# A nanobody against the Bacteroidales ribonuclease P protein

The target is the protein component of ribonuclease P from Bacteroidales.

Target sequence: MADARPHSLPKSERLCSRKALQRLFTGSRRSVSVFPIRAVFAGSEKPGIRILVSVGKRHFKRAVRRNRVKRQLREAYRLNKQILRDWEGGLDIAFLWNTAEILPTRAVMLKMQHLLHRIHESASPAK

Starting nanobody, numbered sequentially along the chain: EVQLVESGGGLVQPGGSLRLSCVGSGRIDSLLFMGWYRQAPGQEPEFLARIYESGSTYYADSVKGRFTISRDLAKSTVYLQMDYLKPEDTAVYYCNALELGYTNIAWGQGTQVTVSS

Predicted complex (target, then binder):
Amino acid sequence: MADARPHSLPKSERLCSRKALQRLFTGSRRSVSVFPIRAVFAGSEKPGIRILVSVGKRHFKRAVRRNRVKRQLREAYRLNKQILRDWEGGLDIAFLWNTAEILPTRAVMLKMQHLLHRIHESASPAK
Amino acid sequence: EVQLVESGGGLVQPGGSLRLSCVGSGRIDSLLFMGWYRQAPGQEPEFLARIYESGSTYYADSVKGRFTISRDLAKSTVYLQMDYLKPEDTAVYYCNALELGYTNIAWGQGTQVTVSS
């Protein structure tokens, strides 16, 4: 059995609403990190999973460098988002880049894999 | 990428028990997770249980209390203990896993479980 489109990232999965962003950062939320990526996430009333990526000016002064890292993060998420396929209910996630270095694309992919795994594991009760 | 082989399915009476096994082709302690799904004819696959790299477990509400996922790292095997089986549990049961560095979830071929009088 296989998802017909396991790696797509349609527009509906992009967190772009200012209102949704404010709820993410002002309500109950959780955070996990796999350096250099930090994820801030919270449940959402809207079904499905939405993401955004954030790369700050304090790390890269030039927009072209920030956009390059944003593309790496989106691609890494797109390739690994099936890790979250069984998350019940809605979920909003912001991925925050926390280094001044640009990493190889495969390194970003592996970090995102670990990060998504830890997000999903947070749904399990503590043992 | 990891190869998975399920076994242990069969015919069982209502109220009975079965233990399914899923053997991985290498060490399973490098997998991010392993888990179990089932699919009855004409239905969407149903999540049952997942065991994470840490050893933590998670269960679907429909099977919580009746099914137990566990693993034996030395045998590269994940188990699904199924107790108090009902006719509604009749399905093909699939093991899956995600190996670090791979972008697709690996699936086994499935093992049939039939619960009938």

All structures and binding effects described here are predicted by computation, not measured at the bench.

## CDR3 and CDR2 against the target's helices

Leu98, in the binder's CDR3, rests against Ile83 in a target helix. What does p.Leu98Tyr do? Predicted binding is greatly improved, and this design becomes the running best. Tyrosine keeps the Ile83 contact and hydrogen-bonds to target Asn80, while binder Tyr37 gains a hydrogen bond to target Arg85 and binder Leu100 reaches target Gln113. The broad ring, its hydroxyl or both could be responsible.

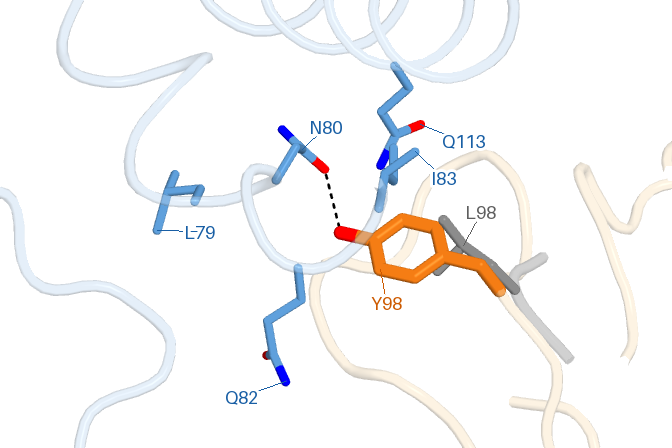
The p.Leu98Tyr site near target Asn80 and Ile83, with the old side chain gray, the new one orange and target residues blue. Dashes in these pictures mark polar contacts in a single prediction; the discussion ignores those that don't recur across predictions.

Glu53, in the binder's CDR2, only grazes target His117. What happens when p.Glu53Asp shortens it but keeps its charge? Predicted binding is sharply reduced. The variant cannot be placed reliably on the target, a result that so faint an original contact does not explain.

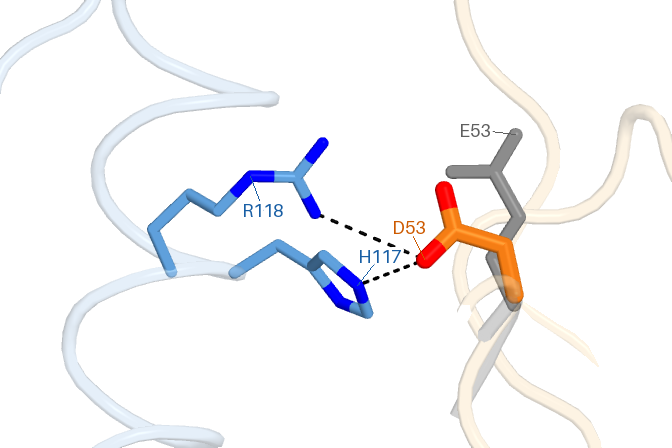
The p.Glu53Asp site beside target His117 and Arg118.

Binder Arg50, also in CDR2, forms a salt bridge with target Asp86, hydrogen-bonds to the backbone of Ile83 and lies against His120. How does another positive residue fare, in p.Arg50Lys? It reduces predicted binding. Lysine keeps the salt bridge but loses the other contacts, and binder Tyr52 loses its hydrogen bond to the His120 backbone. Arginine's flat guanidinium group can engage several partners at once, which probably matters beyond its charge.

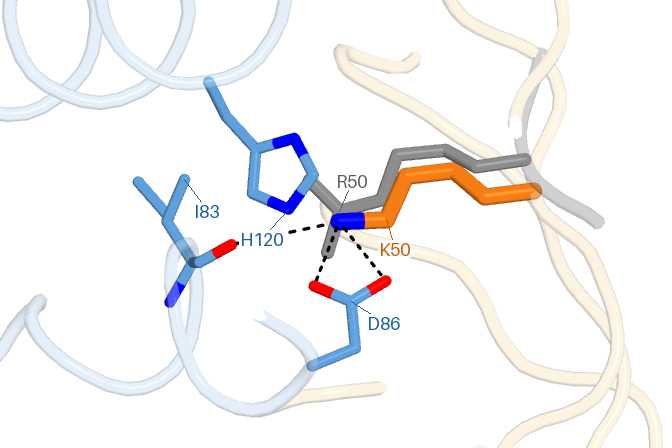
The p.Arg50Lys site among target Ile83, Asp86 and His120.

Binder Tyr98 now touches target Asn80 and Ile83. What comes of p.Tyr98Asp? Predicted binding is heavily reduced, and no dependable model of the complex emerges. A short, charged side chain is probably a poor cover for the hydrophobic Ile83, since it is costly to strip of water.

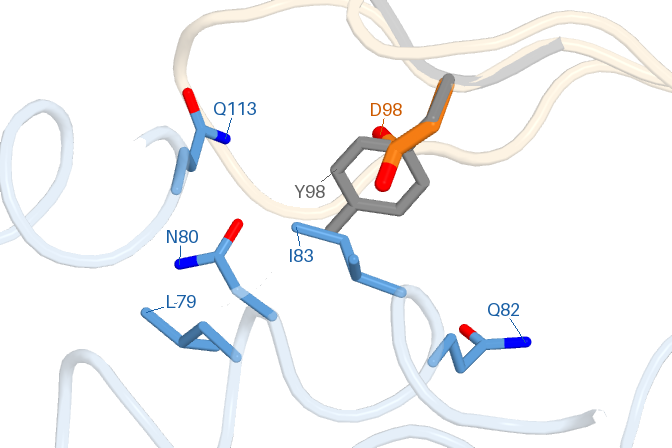
The p.Tyr98Asp variant laid onto the earlier design's pose, near target Asn80 and Ile83.

In CDR3, binder Thr103 hydrogen-bonds through its backbone to target His7 and nestles against Leu79 and Met109. What is the effect of p.Thr103Lys? The result is a large reduction in predicted binding. The variant's position on the target is uncertain, but a long, charged chain seems ill suited to these nonpolar neighbors.

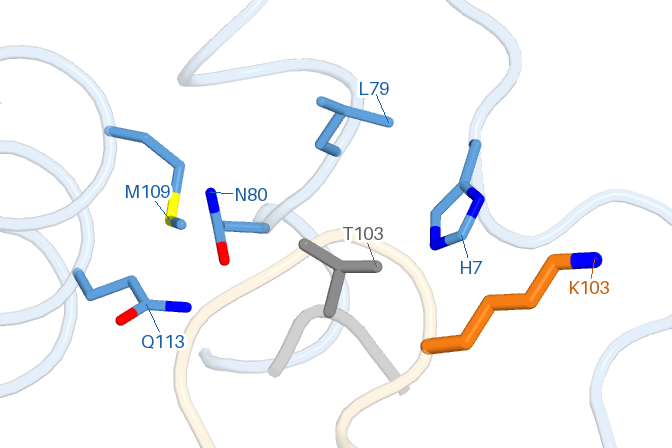
The p.Thr103Lys variant laid onto the earlier design's pose, near target His7, Leu79 and Met109.

Binder Arg50 still links target Ile83, Asp86 and His120, while Thr57, further along CDR2, only skims target Ser124 and Pro125. What if both change, in p.Arg50Tyr/p.Thr57Tyr? Predicted binding is strongly reduced. Tyr50 still touches His120 and hydrogen-bonds to Asp86, but the salt bridge and the bond to the Ile83 backbone are gone. Tyr57 remains at the fringe. Losing arginine is a plausible cause, given the lysine result, although this trial cannot separate the two mutations.

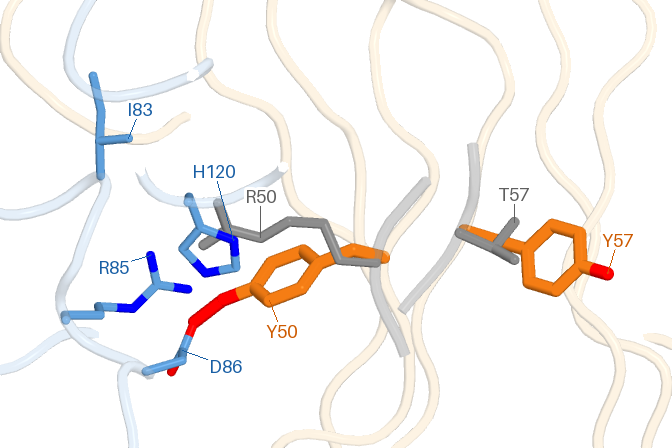
The p.Arg50Tyr/p.Thr57Tyr variant, with target Ile83, Arg85, Asp86 and His120.

Within the binder's CDR3, Leu100 contacts target Leu110, Gln113 and His114, and Ile105 contacts target Gln82 and Arg85. Where does p.Leu100Ile/p.Ile105Phe lead? Predicted binding is improved, and both mutations enter the running best. Ile100 retains only His114, Phe105 has the same partners as its predecessor, and binder Tyr37 loses its hydrogen bond to Arg85. The contacts do not account for the gain, and neither mutation can be credited alone.

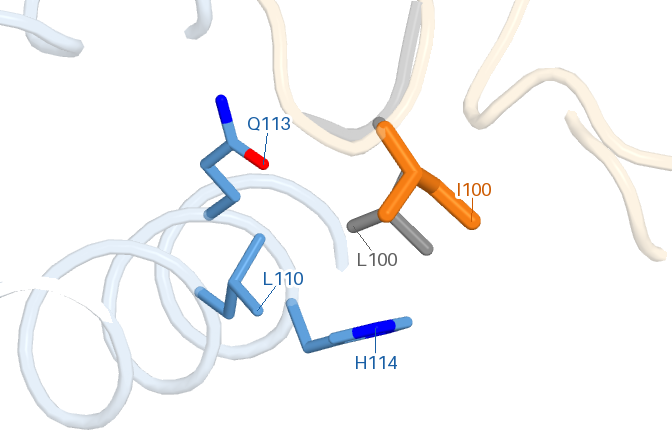
The p.Leu100Ile site beside target Leu110, Gln113 and His114.

## CDR2 and CDR1 around target His117 and His120

Binder Tyr52, in CDR2, lies across target His117, His120 and Glu121 and hydrogen-bonds to both the side chain and the backbone of His120. What does p.Tyr52Leu bring? Predicted binding is much reduced, with no trustworthy placement of the binder. Leucine's branched, nonpolar side chain may fit badly against this polar stretch of helix.

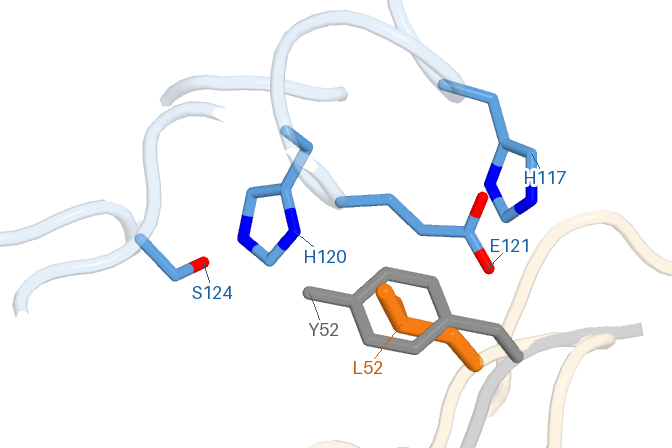
The p.Tyr52Leu site near target His117, His120 and Glu121.

Further along CDR2, binder Tyr58 leans on target His120 and Ala123. How does the smaller side chain of p.Tyr58Thr compare? It leaves predicted binding reduced. Threonine hydrogen-bonds to target Ser124 but gives up both of the ring's contacts, and binder Tyr52 loses its bond to the His120 backbone. The new hydrogen bond apparently does not repay the lost surface.

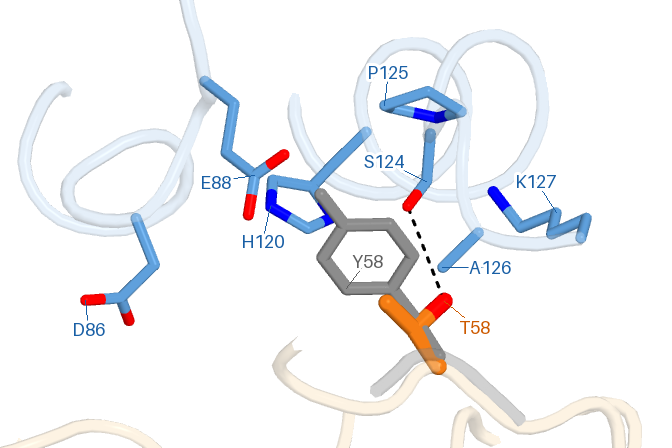
The p.Tyr58Thr site near target His120, Ser124 and Pro125.

Leu32, in the binder's CDR1, sits against target Gln113 and His117, with a backbone hydrogen bond to the latter. Binder Asn104, in CDR3, just brushes target Pro6, His7 and Gln82. What follows from p.Leu32Lys/p.Asn104Leu? Predicted binding is severely reduced, and the modelled arrangement is too uncertain to read contacts from. A charge in leucine's close-fitting site may be the trouble, but either mutation could be responsible.

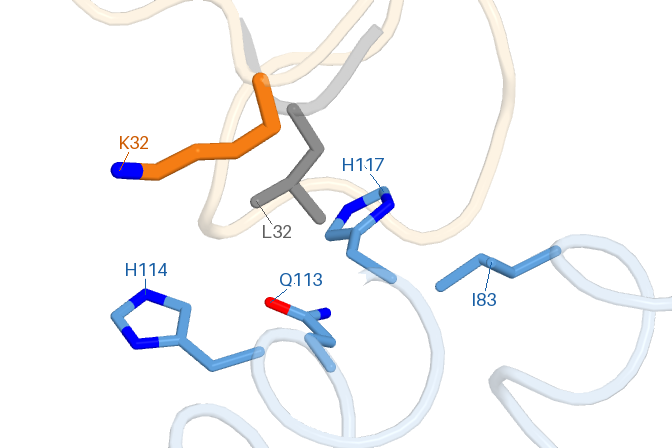
The p.Leu32Lys site near target Gln113, His114 and His117.

What if binder Leu32, with those same contacts to target Gln113 and His117, stays nonpolar in p.Leu32Val? Here too predicted binding is greatly reduced. Valine still touches His117 but loses Gln113 and the backbone hydrogen bond. Binder Phe33 and Glu53 gain contacts with His117, while Arg50 and Tyr52 lose their bonds to the target backbone. Leucine's length and shape seem to help seat the neighboring residues.

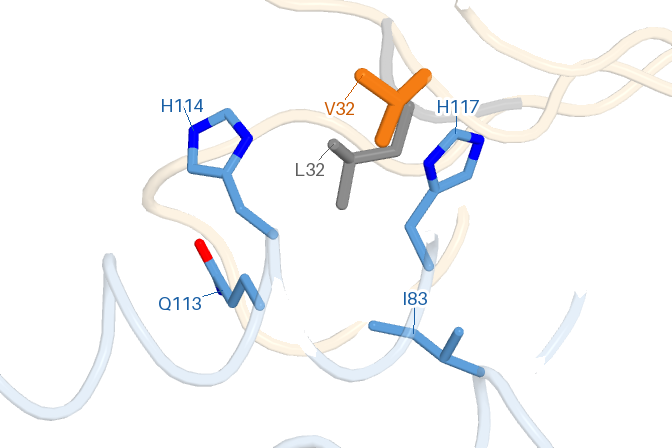
The p.Leu32Val site near target Gln113, His114 and His117.

Next door, binder Phe33 presses against target Ile83. What becomes of the design with p.Phe33Ile? Its predicted binding is reduced. Isoleucine makes only glancing contact with target Ile83, His117 and His120, and binder Arg50 and Tyr52 again lose their bonds to the target backbone. The flat ring probably fills this space better than a shorter, branched chain.

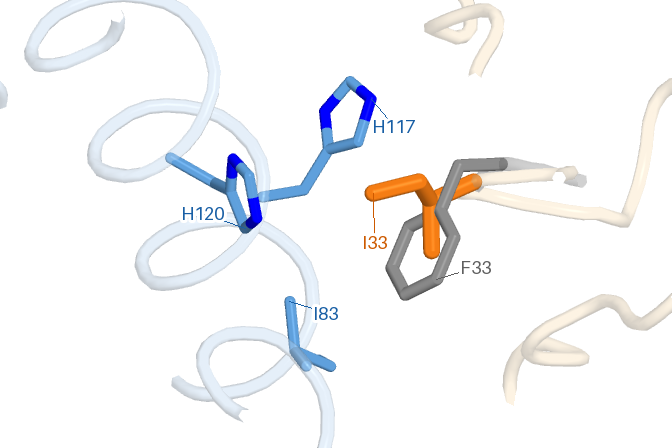
The p.Phe33Ile site among target Ile83, His117 and His120.

Binder Tyr52 still covers target His117, His120 and Glu121, hydrogen-bonding to His120. What happens when p.Tyr52Gly removes the side chain altogether? Predicted binding is improved, making this the running best. Glycine scarcely reaches His117, but binder Phe33 now meets that histidine, and binder Tyr58 exchanges target Ala123 for Asp86. The extra room or backbone freedom may let the neighbors settle, something leucine would not offer. Tyrosine's contacts are evidently dispensable in the model, so their loss alone cannot explain the leucine result.

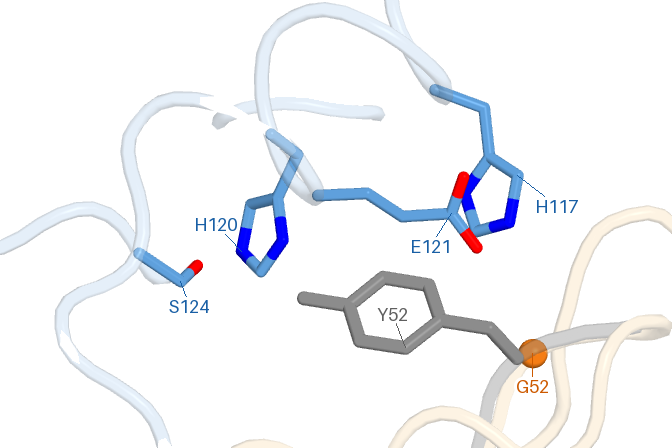
The p.Tyr52Gly site near target His117, His120 and Glu121.

Binder Ser54, in CDR2, hydrogen-bonds to target Glu121. What difference does p.Ser54Asn make? Predicted binding is essentially unchanged, and the running best keeps serine. Asparagine loses the bond and hardly touches Glu121. The bond is probably worth little, perhaps because water can take its place.

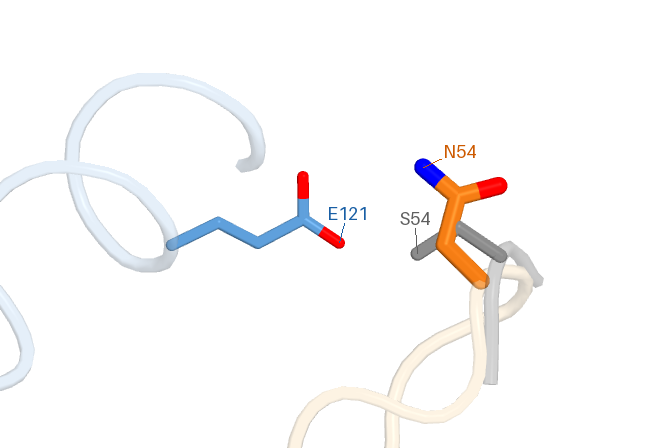
The p.Ser54Asn site beside target Glu121.

## CDR3 and CDR1 around target Leu79 and Ile83

Binder Tyr98 covers target Ile83 and hydrogen-bonds to Asn80. What does removing its hydroxyl, with p.Tyr98Phe, reveal? Predicted binding stays about the same, and tyrosine is retained. Phenylalanine loses the Asn80 bond, keeps Ile83 and adds target Gln113. This suggests that the advantage over leucine comes mainly from the aromatic ring.

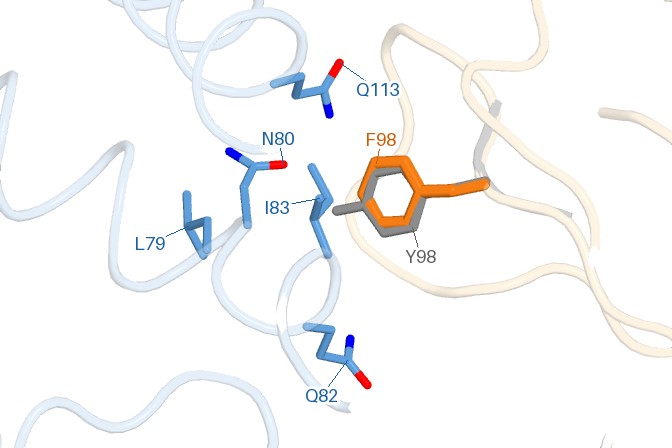
The p.Tyr98Phe site near target Asn80, Ile83 and Gln113.

With binder Tyr98 on target Asn80 and Ile83, and binder Ile100 on target His114, what if the ring moves along CDR3 in p.Tyr98Leu/p.Ile100Tyr? The pair reduces predicted binding. Leu98 keeps only Ile83, and Tyr100 touches target Leu110 instead of His114. Losing the ring at 98 is a likely contributor, in line with the first trial, but the separate effect of Tyr100 is unknown.

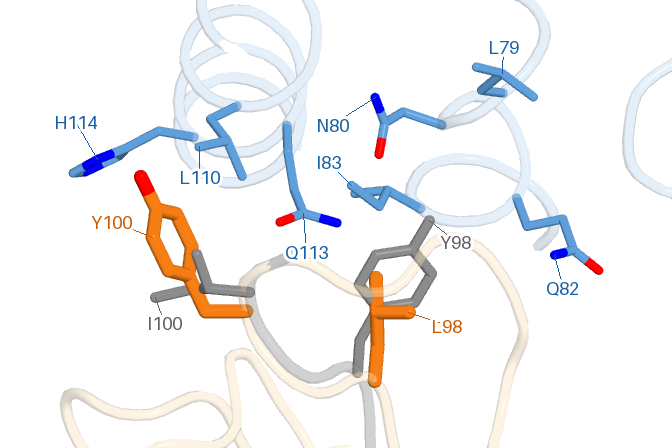
The p.Tyr98Leu/p.Ile100Tyr variant, with target Asn80, Ile83, Leu110 and His114.

Binder Phe33 now spans target Ile83 and His117. How does an added hydroxyl, in p.Phe33Tyr, play out? Predicted binding is reduced. Tyrosine keeps both contacts but forms no hydrogen bond with the target, and binder Tyr58 loses touch with target Asp86. The hydroxyl may be crowded or left without a partner, though the contacts do not settle this.

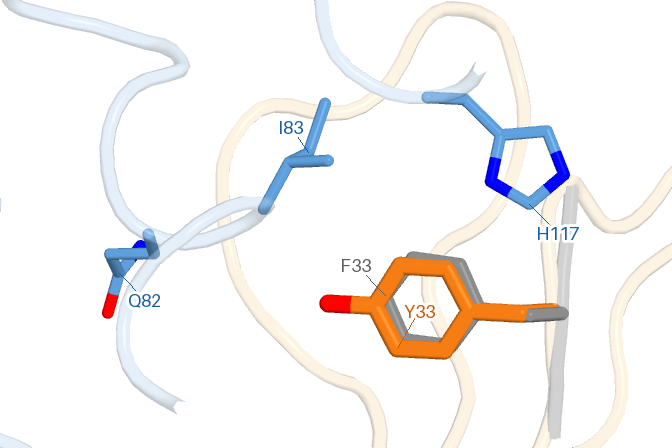
The p.Phe33Tyr site near target Gln82, Ile83 and His117.

Binder Thr103 lies against target Leu79, with its backbone bonded to His7. What does trimming it with p.Thr103Ala do? A reduction in predicted binding follows. Alanine keeps both contacts and adds a backbone hydrogen bond to target Gln82, but binder Leu32 loses its bond to target His117 and binder Tyr58 parts from target Asp86. Threonine's intermediate size may position the binder better than either alanine or lysine.

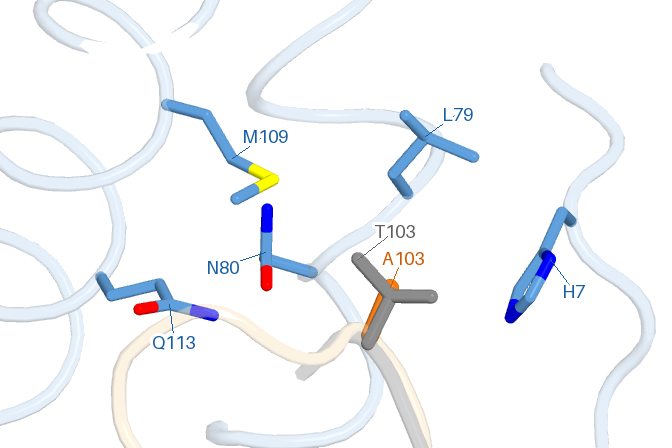
The p.Thr103Ala site near target His7, Leu79 and Met109.

## The interface as a whole

The best design overall carries p.Tyr52Gly/p.Leu98Tyr/p.Leu100Ile/p.Ile105Phe. Its predicted binding is greatly improved over the starting nanobody, and its interface is modelled with confidence.

Final sequence: EVQLVESGGGLVQPGGSLRLSCVGSGRIDSLLFMGWYRQAPGQEPEFLARIGESGSTYYADSVKGRFTISRDLAKSTVYLQMDYLKPEDTAVYYCNAYEIGYTNFAWGQGTQVTVSS

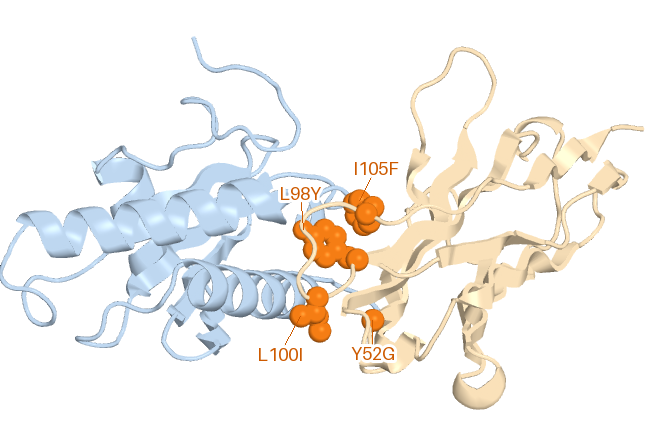
The final complex, with the target pale blue, the binder pale orange and the side chains that differ from the start as orange spheres.

The predictions favor aromatic cover for target Ile83, from tyrosine or phenylalanine at binder position 98 and phenylalanine at 33. They favor leucine at binder position 32, against target Gln113 and His117, and arginine at 50, linking target Asp86, His120 and the Ile83 backbone. Tyrosine suits binder position 58 beside target His120, threonine suits 103 beside target Leu79, and glycine does best of the residues tried at 52. Binder Ile100 and Phe105, facing target His114 and Gln82, are supported only as a pair.

The predictions disfavor aspartate at binder position 98, lysine at 103, leucine at 52 and tyrosine at 33. They also argue against shrinking the binder's side chains at 32, 33, 50, 58 or 103 and, for reasons the contacts leave unclear, at 53. The hydrogen bonds from binder Tyr98 to target Asn80 and from Ser54 to Glu121 each appear dispensable, so side-chain shape and fit look like better guides on this target than polar contacts alone.